# Edits to a minibinder against a SnoaL-like domain-containing protein

The target was a SnoaL-like domain-containing protein.

Target sequence: MSTTEDRNKAIVREAFDTLFNQRDYTAAERFWSPDYIQHSAHIAPGRDGLFNLVKSLPAELKHEWELIMAERDMVMVRGRFTGHGQPAPWIAVDFLRIEDGVLVEHWDVIEEEVSRGQSVSGLPMYGDTFPEEP

Starting minibinder: GHELAELERMMRALRKLLRRVKRQLRETERALREVKRSPASDDDREAKEILMARSRFLIFVLRRRIRRIRAALAFVAGLMRQERRRRHR

Folding the sequences together gives this model.
Amino acid sequence: MSTTEDRNKAIVREAFDTLFNQRDYTAAERFWSPDYIQHSAHIAPGRDGLFNLVKSLPAELKHEWELIMAERDMVMVRGRFTGHGQPAPWIAVDFLRIEDGVLVEHWDVIEEEVSRGQSVSGLPMYGDTFPEEP
Amino acid sequence: GHELAELERMMRALRKLLRRVKRQLRETERALREVKRSPASDDDREAKEILMARSRFLIFVLRRRIRRIRAALAFVAGLMRQERRRRHR
């Protein structure tokens, strides 16, 4: 038996893969509310804002994740975007509010992934390897 | 401590980069204005919205890069002031 939090994590995992990796916008539509609210600094309002941005990005766009956590109706995804047309991968923490199995609200924090030469700690921001120097 | 000559080279490189990124920003802003002005039939509306989304995304990224370059310039300028003071004690 799954808790609501376990179900919400699975929903977000599937939604992200469907939209960002598979780019199946028809299938993805079921996961995002038509009244979807987003706080991202780089995305126009609504579900359309998100989907139109993704449609504008290169075919090589890829999302992967290391950690998905949930508390009540919130899910957090710590992941990595590549193939988005920028010189460095993005390390993103995405926060999603879920109502009745549907993504209704989103916030994020994004930073560019540093190379080994840029890292003060000497450790990668994501996984166990550094990206190549740009 | 950095030597003044090294700091001056860093300043020149950062200013050159800033000029290049600013030019790219202006070009992208112009492209967005042209897309907004273009008439769109109902059949072309989605394509227009996708082009606008791409332009807005690029503008955001370029503005963020400019802010970071300006911060680096300010930091290096501060180091240069500190080094000049040390040399005149």

All structures and binding outcomes described here were computed, not measured.

## I50Y/R54L/F60S/R68I

In the starting design, the first incumbent, these positions all lay on helix 2. Ile50 rested against target Asn52, Lys55 and Ser56, Arg54 against Ser56, and Phe60 against Ala41 and His42, while Arg68 formed salt bridges with Glu111 and Glu112. Predicted affinity was far lower. The candidate could not be placed reliably, perhaps because packing and charge pairing were disturbed together.

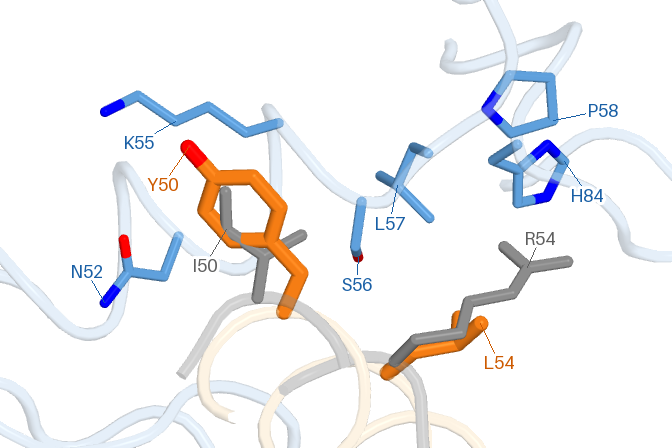
I50Y and R54L near target Asn52, Lys55 and Ser56, with old side chains gray, new ones orange and target residues blue. Only one of the repeated predictions is pictured each time, with dashes for its possible hydrogen bonds; the text goes by what most predictions agree on, which may be fewer bonds.

## R54T/L58V/R64F/R65F

Binder Arg64 hydrogen-bonded to the backbone of target Ile110 and paired with Glu111. Arg54 touched Ser56, Arg65 grazed Gln86 and Pro87, and Leu58 had no lasting partner. The modelled interface deteriorated sharply, leaving no dependable arrangement. Adjacent phenylalanines may have suited the acidic target strand poorly.

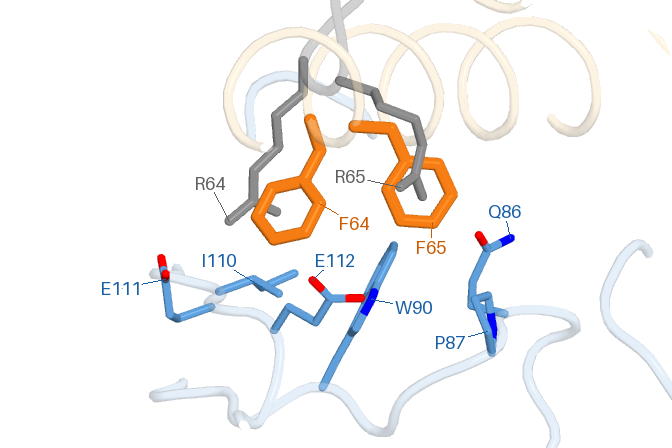
R64F and R65F near target Gln86, Pro87, Trp90 and Glu111.

## F57D/L58N/F60L/R68K

Binder Phe57 nestled among target His42, Leu53, Leu57, Gln86 and Trp90. Its neighbor Leu58 was free, Phe60 met Ala41 and His42, and Arg68 paired with the glutamates. The predicted effect was strongly negative, and the binding mode became uncertain. Burying aspartate in a largely nonpolar pocket was a plausible cause.

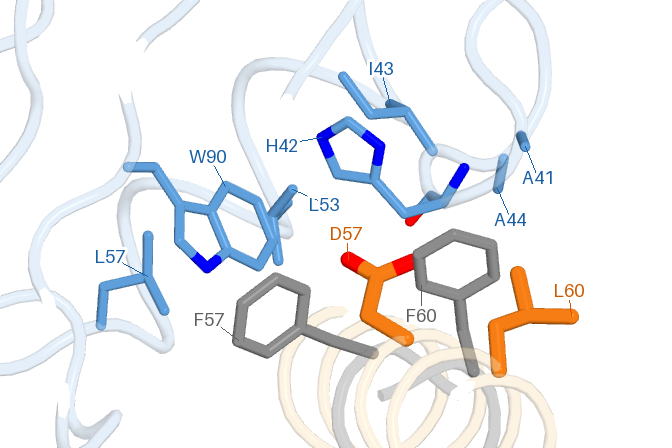
F57D and F60L, overlaid on the incumbent's pose, near target His42, Leu53, Leu57 and Trp90.

## A5R/R63K/R64L/A72D

Of these binder residues, only Arg64 engaged the target, at Ile110 and Glu111. Predicted affinity was essentially unchanged, and the incumbent stayed.

Leu64 lay against target Trp90 and Glu112, while the other new residues stayed clear. Binder Phe57 exchanged His42 for His84, Phe60 exchanged Ala41 for Trp90 and Ile110, and Arg68 lost Glu112. New packing may have offset the lost polar bonds.

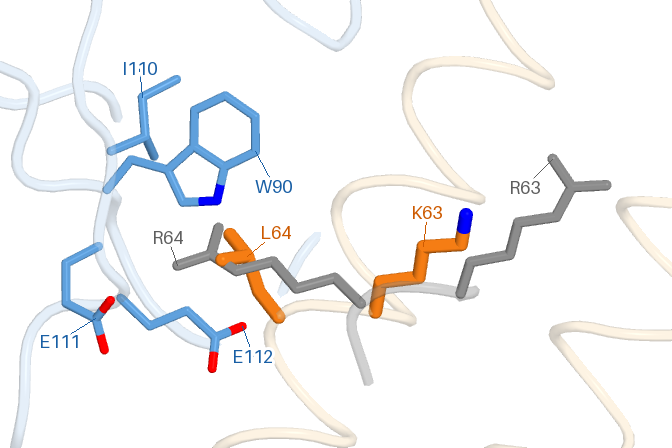
R64L and R63K near target Trp90, Ile110, Glu111 and Glu112.

## R54E/F60I/V61F/R64K

Binder Val61 sat against target Gln86 and Trp90, while Arg54 met Ser56, Phe60 met Ala41 and His42, and Arg64 bonded to Ile110 and Glu111. Predicted affinity was much lower, and no credible complex emerged. Phenylalanine may have been too bulky beside Trp90, although it was not tested alone.

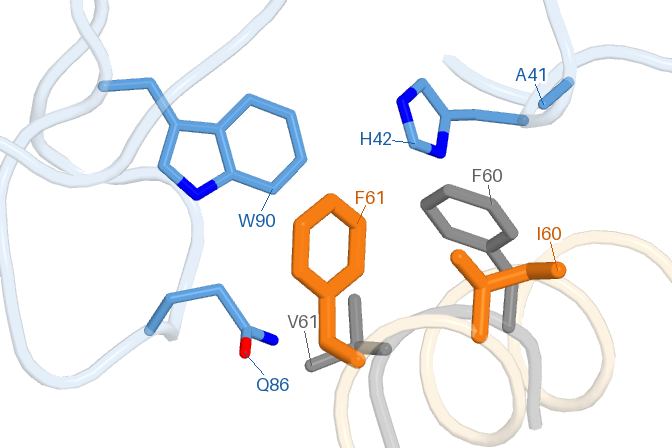
V61F and F60I near target Ala41, His42, Gln86 and Trp90.

## E46T/R68L

Binder Glu46 and Arg68 formed salt bridges at opposite ends of the interface, with target Lys55 and with Glu111 and Glu112, respectively. The modelled interface deteriorated. Neither replacement kept a partner, suggesting that charge pairing mattered at one end or both.

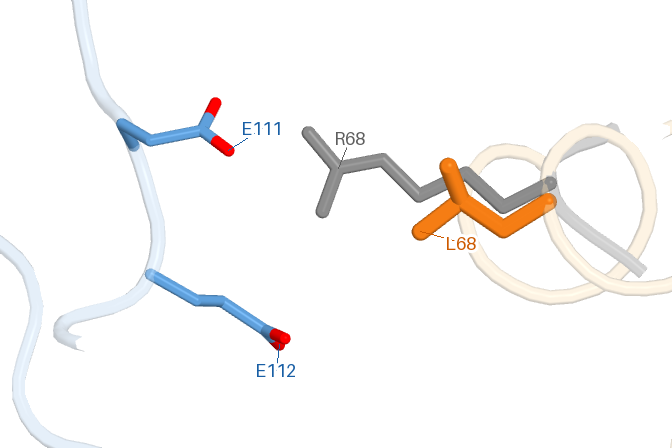
R68L near target Glu111 and Glu112.

## E49F/A53F

Both binder residues faced target Asn52, Glu49 through a hydrogen bond and Ala53 through packing. The predicted effect was large and negative, with no well-defined placement. The rings could not replace the hydrogen bond and probably crowded the target helix.

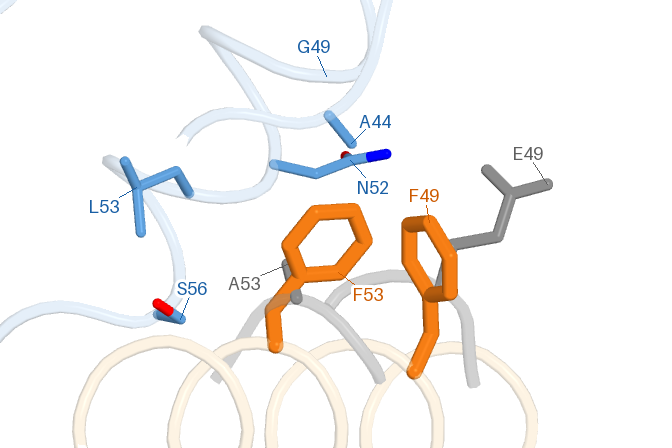
A53F and E49F near target Asn52, Leu53 and Ser56.

## E3I/E34A/R54Y/S55H

Binder Arg54 touched target Ser56, whereas Glu3 in the terminal loop, Glu34 on helix 1 and Ser55 on helix 2 lacked partners. The predicted effect was roughly neutral, and the incumbent was retained. Tyr54 still met Ser56 and the others remained free, so that contact apparently did not require a positive charge.

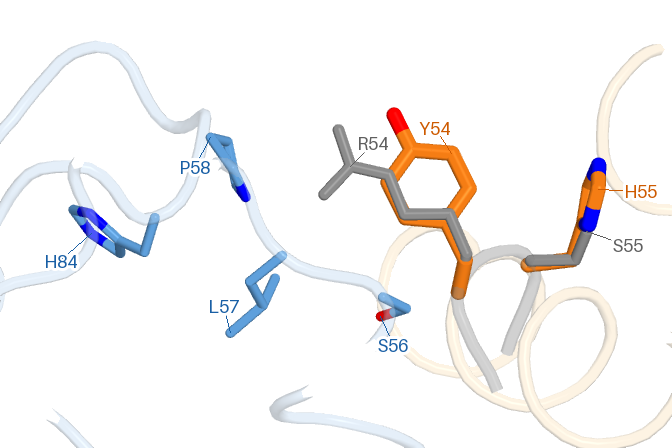
R54Y and S55H near target Ser56, Leu57, Pro58 and His84.

## E46T/R68I

This candidate again replaced binder Glu46, the partner of target Lys55, and Arg68, the partner of Glu111 and Glu112. Predicted affinity was lower. Both positions disengaged, and the resemblance to E46T/R68L pointed to lost charge rather than side-chain shape.

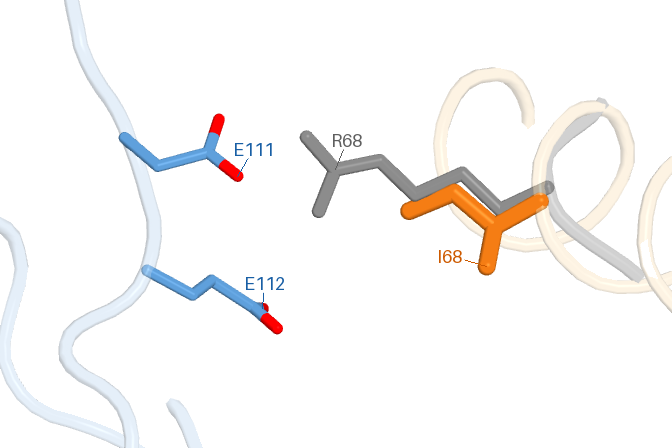
R68I near target Glu111 and Glu112.

## I50H/R54M/F57Y/R64K

Binder Ile50 and Arg54 lay along the target helix at Ser56, Phe57 filled the pocket by Leu53, and Arg64 bonded to Ile110 and Glu111. The modelled interface deteriorated severely and lost its definition. Polar groups at positions 50 and 57 may have disrupted close packing.

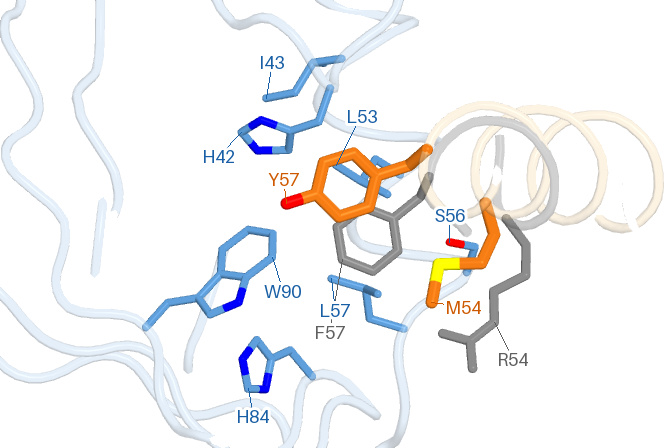
F57Y and R54M, overlaid on the incumbent's pose, near target Leu53, Ser56, Leu57 and Trp90.

## I50A/R54K/F60W/R68S

Binder Ile50 covered target Asn52, Lys55 and Ser56, with Arg54 also on Ser56, Phe60 on Ala41 and His42, and Arg68 at the glutamates. Predicted affinity was far lower, and the docking was unreliable. Reduced packing at 50, added bulk at 60 and lost charge at 68 could each have contributed.

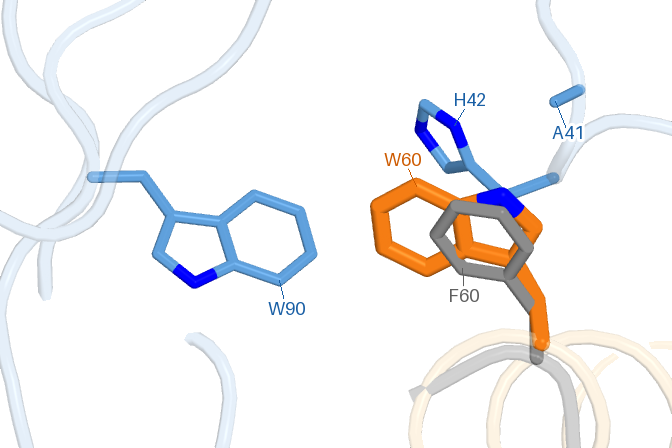
F60W near target Ala41, His42 and Trp90.

## I50W/F60Q

Binder Ile50 leaned on target Asn52, Lys55 and Ser56, and Phe60 on Ala41 and His42. A strongly negative predicted effect followed, without a trustworthy pose. Tryptophan may have overfilled the first site, or glutamine may have offered too little nonpolar surface at the second.

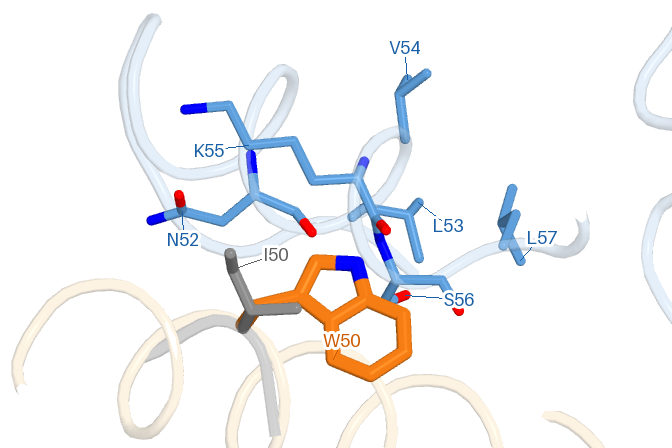
I50W, overlaid on the incumbent's pose, near target Asn52, Lys55 and Ser56.

## E46A/F60I

Binder Glu46 paired with target Lys55, and Phe60 contacted Ala41 and His42. The predicted effect was negative. Ile60 preserved its contacts, but Ala46 had none. The missing Lys55 salt bridge, shared with the E46T candidates, was a likely cause, though a cost from isoleucine could not be excluded.

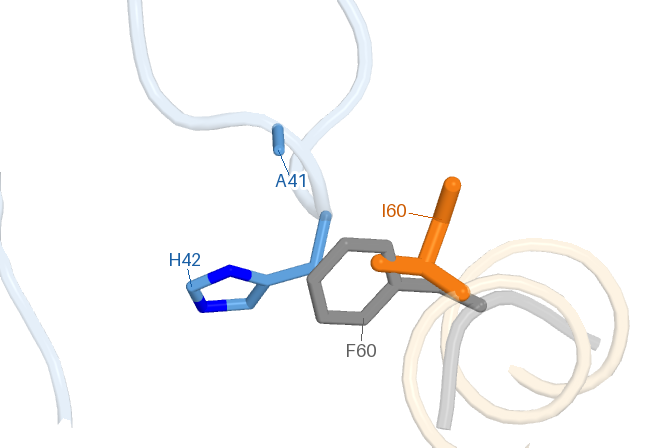
F60I near target Ala41 and His42.

## I50L/R54I/F57Y/F60W

These binder positions ran along the middle of the interface, Ile50 and Arg54 at target Ser56, Phe57 by Leu53 and Trp90, and Phe60 at Ala41 and His42. Although mostly conservative, the edits left predicted affinity much lower and the placement unresolved. Enlarging both aromatic residues may have exceeded the available space.

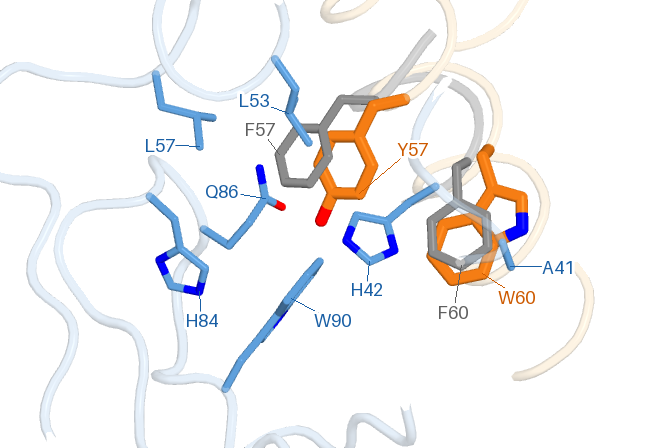
F57Y and F60W, overlaid on the incumbent's pose, near target His42, Leu53, Leu57 and Trp90.

## R45E/F57H/F60H/R64L

Binder Arg45 had no partner, Phe57 and Phe60 flanked target His42, and Arg64 bonded to Ile110 and Glu111. The modelled interface deteriorated greatly, and no convincing complex remained. Because R64L had been tolerated earlier, the smaller, more polar histidines were likelier causes.

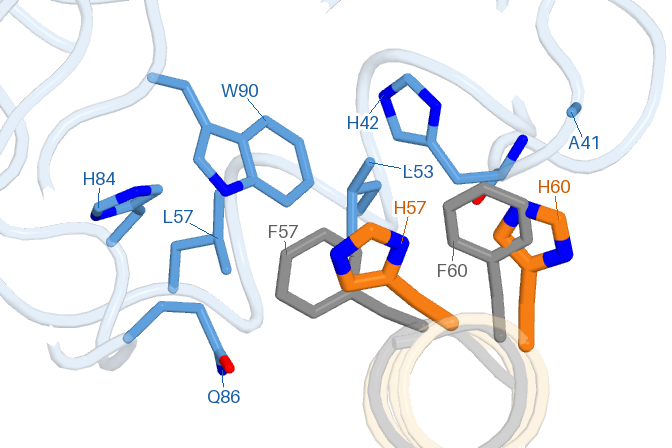
F57H and F60H, overlaid on the incumbent's pose, near target His42, Leu53, Leu57 and Trp90.

## V61A/R64L

Binder Val61 touched target Gln86 and Trp90, and Arg64, one turn along, bonded to Ile110 and Glu111. Predicted affinity was higher, and this candidate became the incumbent.

Ala61 kept its partners, and Leu64 settled against target Trp90 and Glu112. Binder Phe57 again traded His42 for His84, and Phe60 gained Trp90 and Ile110. A similar rearrangement had brought no net gain in A5R/R63K/R64L/A72D. The smaller alanine may have let the helix seat better around Trp90, although V61A was never tested alone.

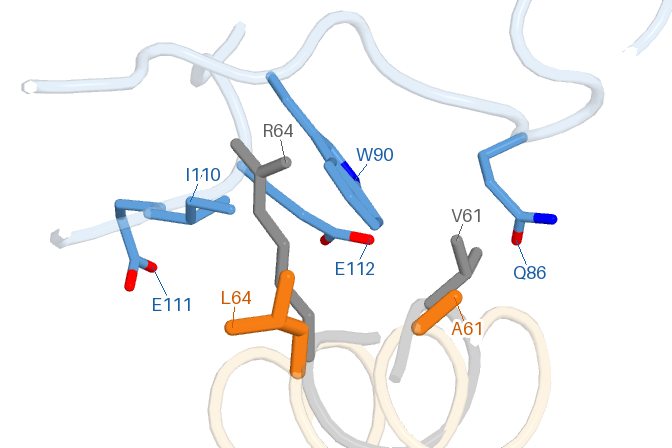
R64L and V61A, with the old binder overlaid on the new pose, near target Gln86, Trp90, Ile110 and Glu112.

## R54H/A72D/F75N/R89Q

In the new incumbent, Arg54 hydrogen-bonded to the backbone of target Ser56. Ala72 and Phe75 on helix 2, and Arg89 in the binder's tail, made no lasting contact. The modelled interface improved, and all four edits were carried forward.

His54 kept the hydrogen bond and added packing against Ser56, while Asp72 accepted a hydrogen bond from target Gln118. Asn75 and Gln89 remained free. Either new contact could have helped. Asp72 had found no partner in the earlier candidate, so its role probably depended on the surrounding residues.

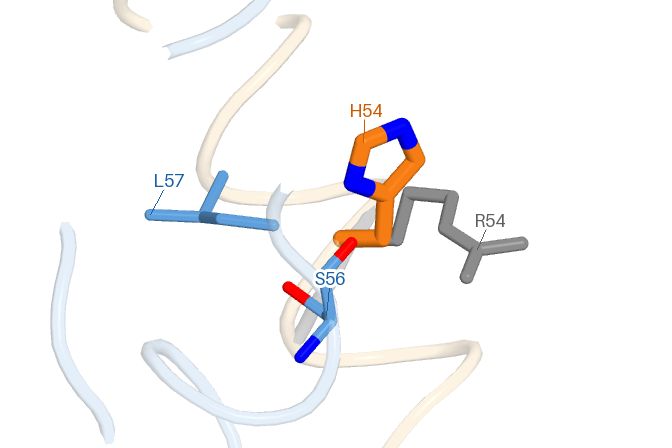
R54H near target Ser56 and Leu57.

## R9A/D44E

Neither binder Arg9, on helix 1, nor Asp44, on helix 2, engaged the target. Predicted affinity was about the same, and the edits were not kept. The replacements also made no steady contact, which probably explained the lack of effect.

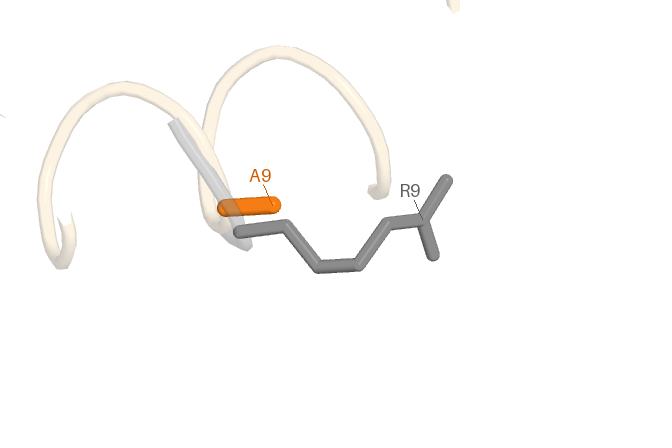
R9A, with no target residue close enough to be drawn.

## Final design and target preferences

The best design carried R54H/V61A/R64L/A72D/F75N/R89Q. Its interface was modelled with confidence, and its predicted affinity was far higher than that of the start.

Final minibinder: GHELAELERMMRALRKLLRRVKRQLRETERALREVKRSPASDDDREAKEILMAHSRFLIFALRLRIRRIRADLANVAGLMRQERRRRHQ

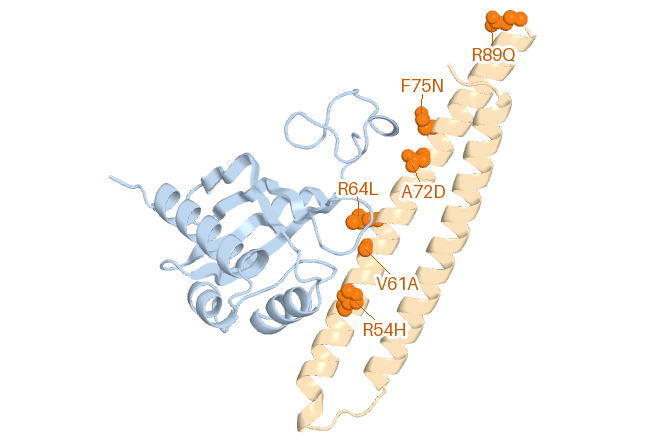
The final complex, with the target pale blue, the binder pale orange and side chains that differ from the start as orange spheres.

The predictions favored a single helix with a nonpolar center surrounding target Trp90. Binder Phe57 occupied the pocket formed by Leu53, Leu57, His84, Gln86 and Trp90, while Phe60 covered His42, Trp90 and Ile110. A small alanine at 61 and an aliphatic leucine at 64 completed this patch. Along the target helix, the models favored retaining Ile50 and a compact Ala53, with His54 able both to pack against Ser56 and to hydrogen-bond to its backbone.

Complementary polar residues bordered this center. Binder Glu46 paired with target Lys55, Arg65 with Glu112 and Arg67 with Glu111, and Asp72 hydrogen-bonded to Gln118. Glu49 and Arg68, although engaged at the start, were not steady contacts in the final model.

The predictions disfavored candidates that replaced Ile50, Phe57 or Phe60, put large rings at 53 or 61, or removed the negative charge at 46. Because edits always came in groups, these preferences were inferences rather than isolated effects.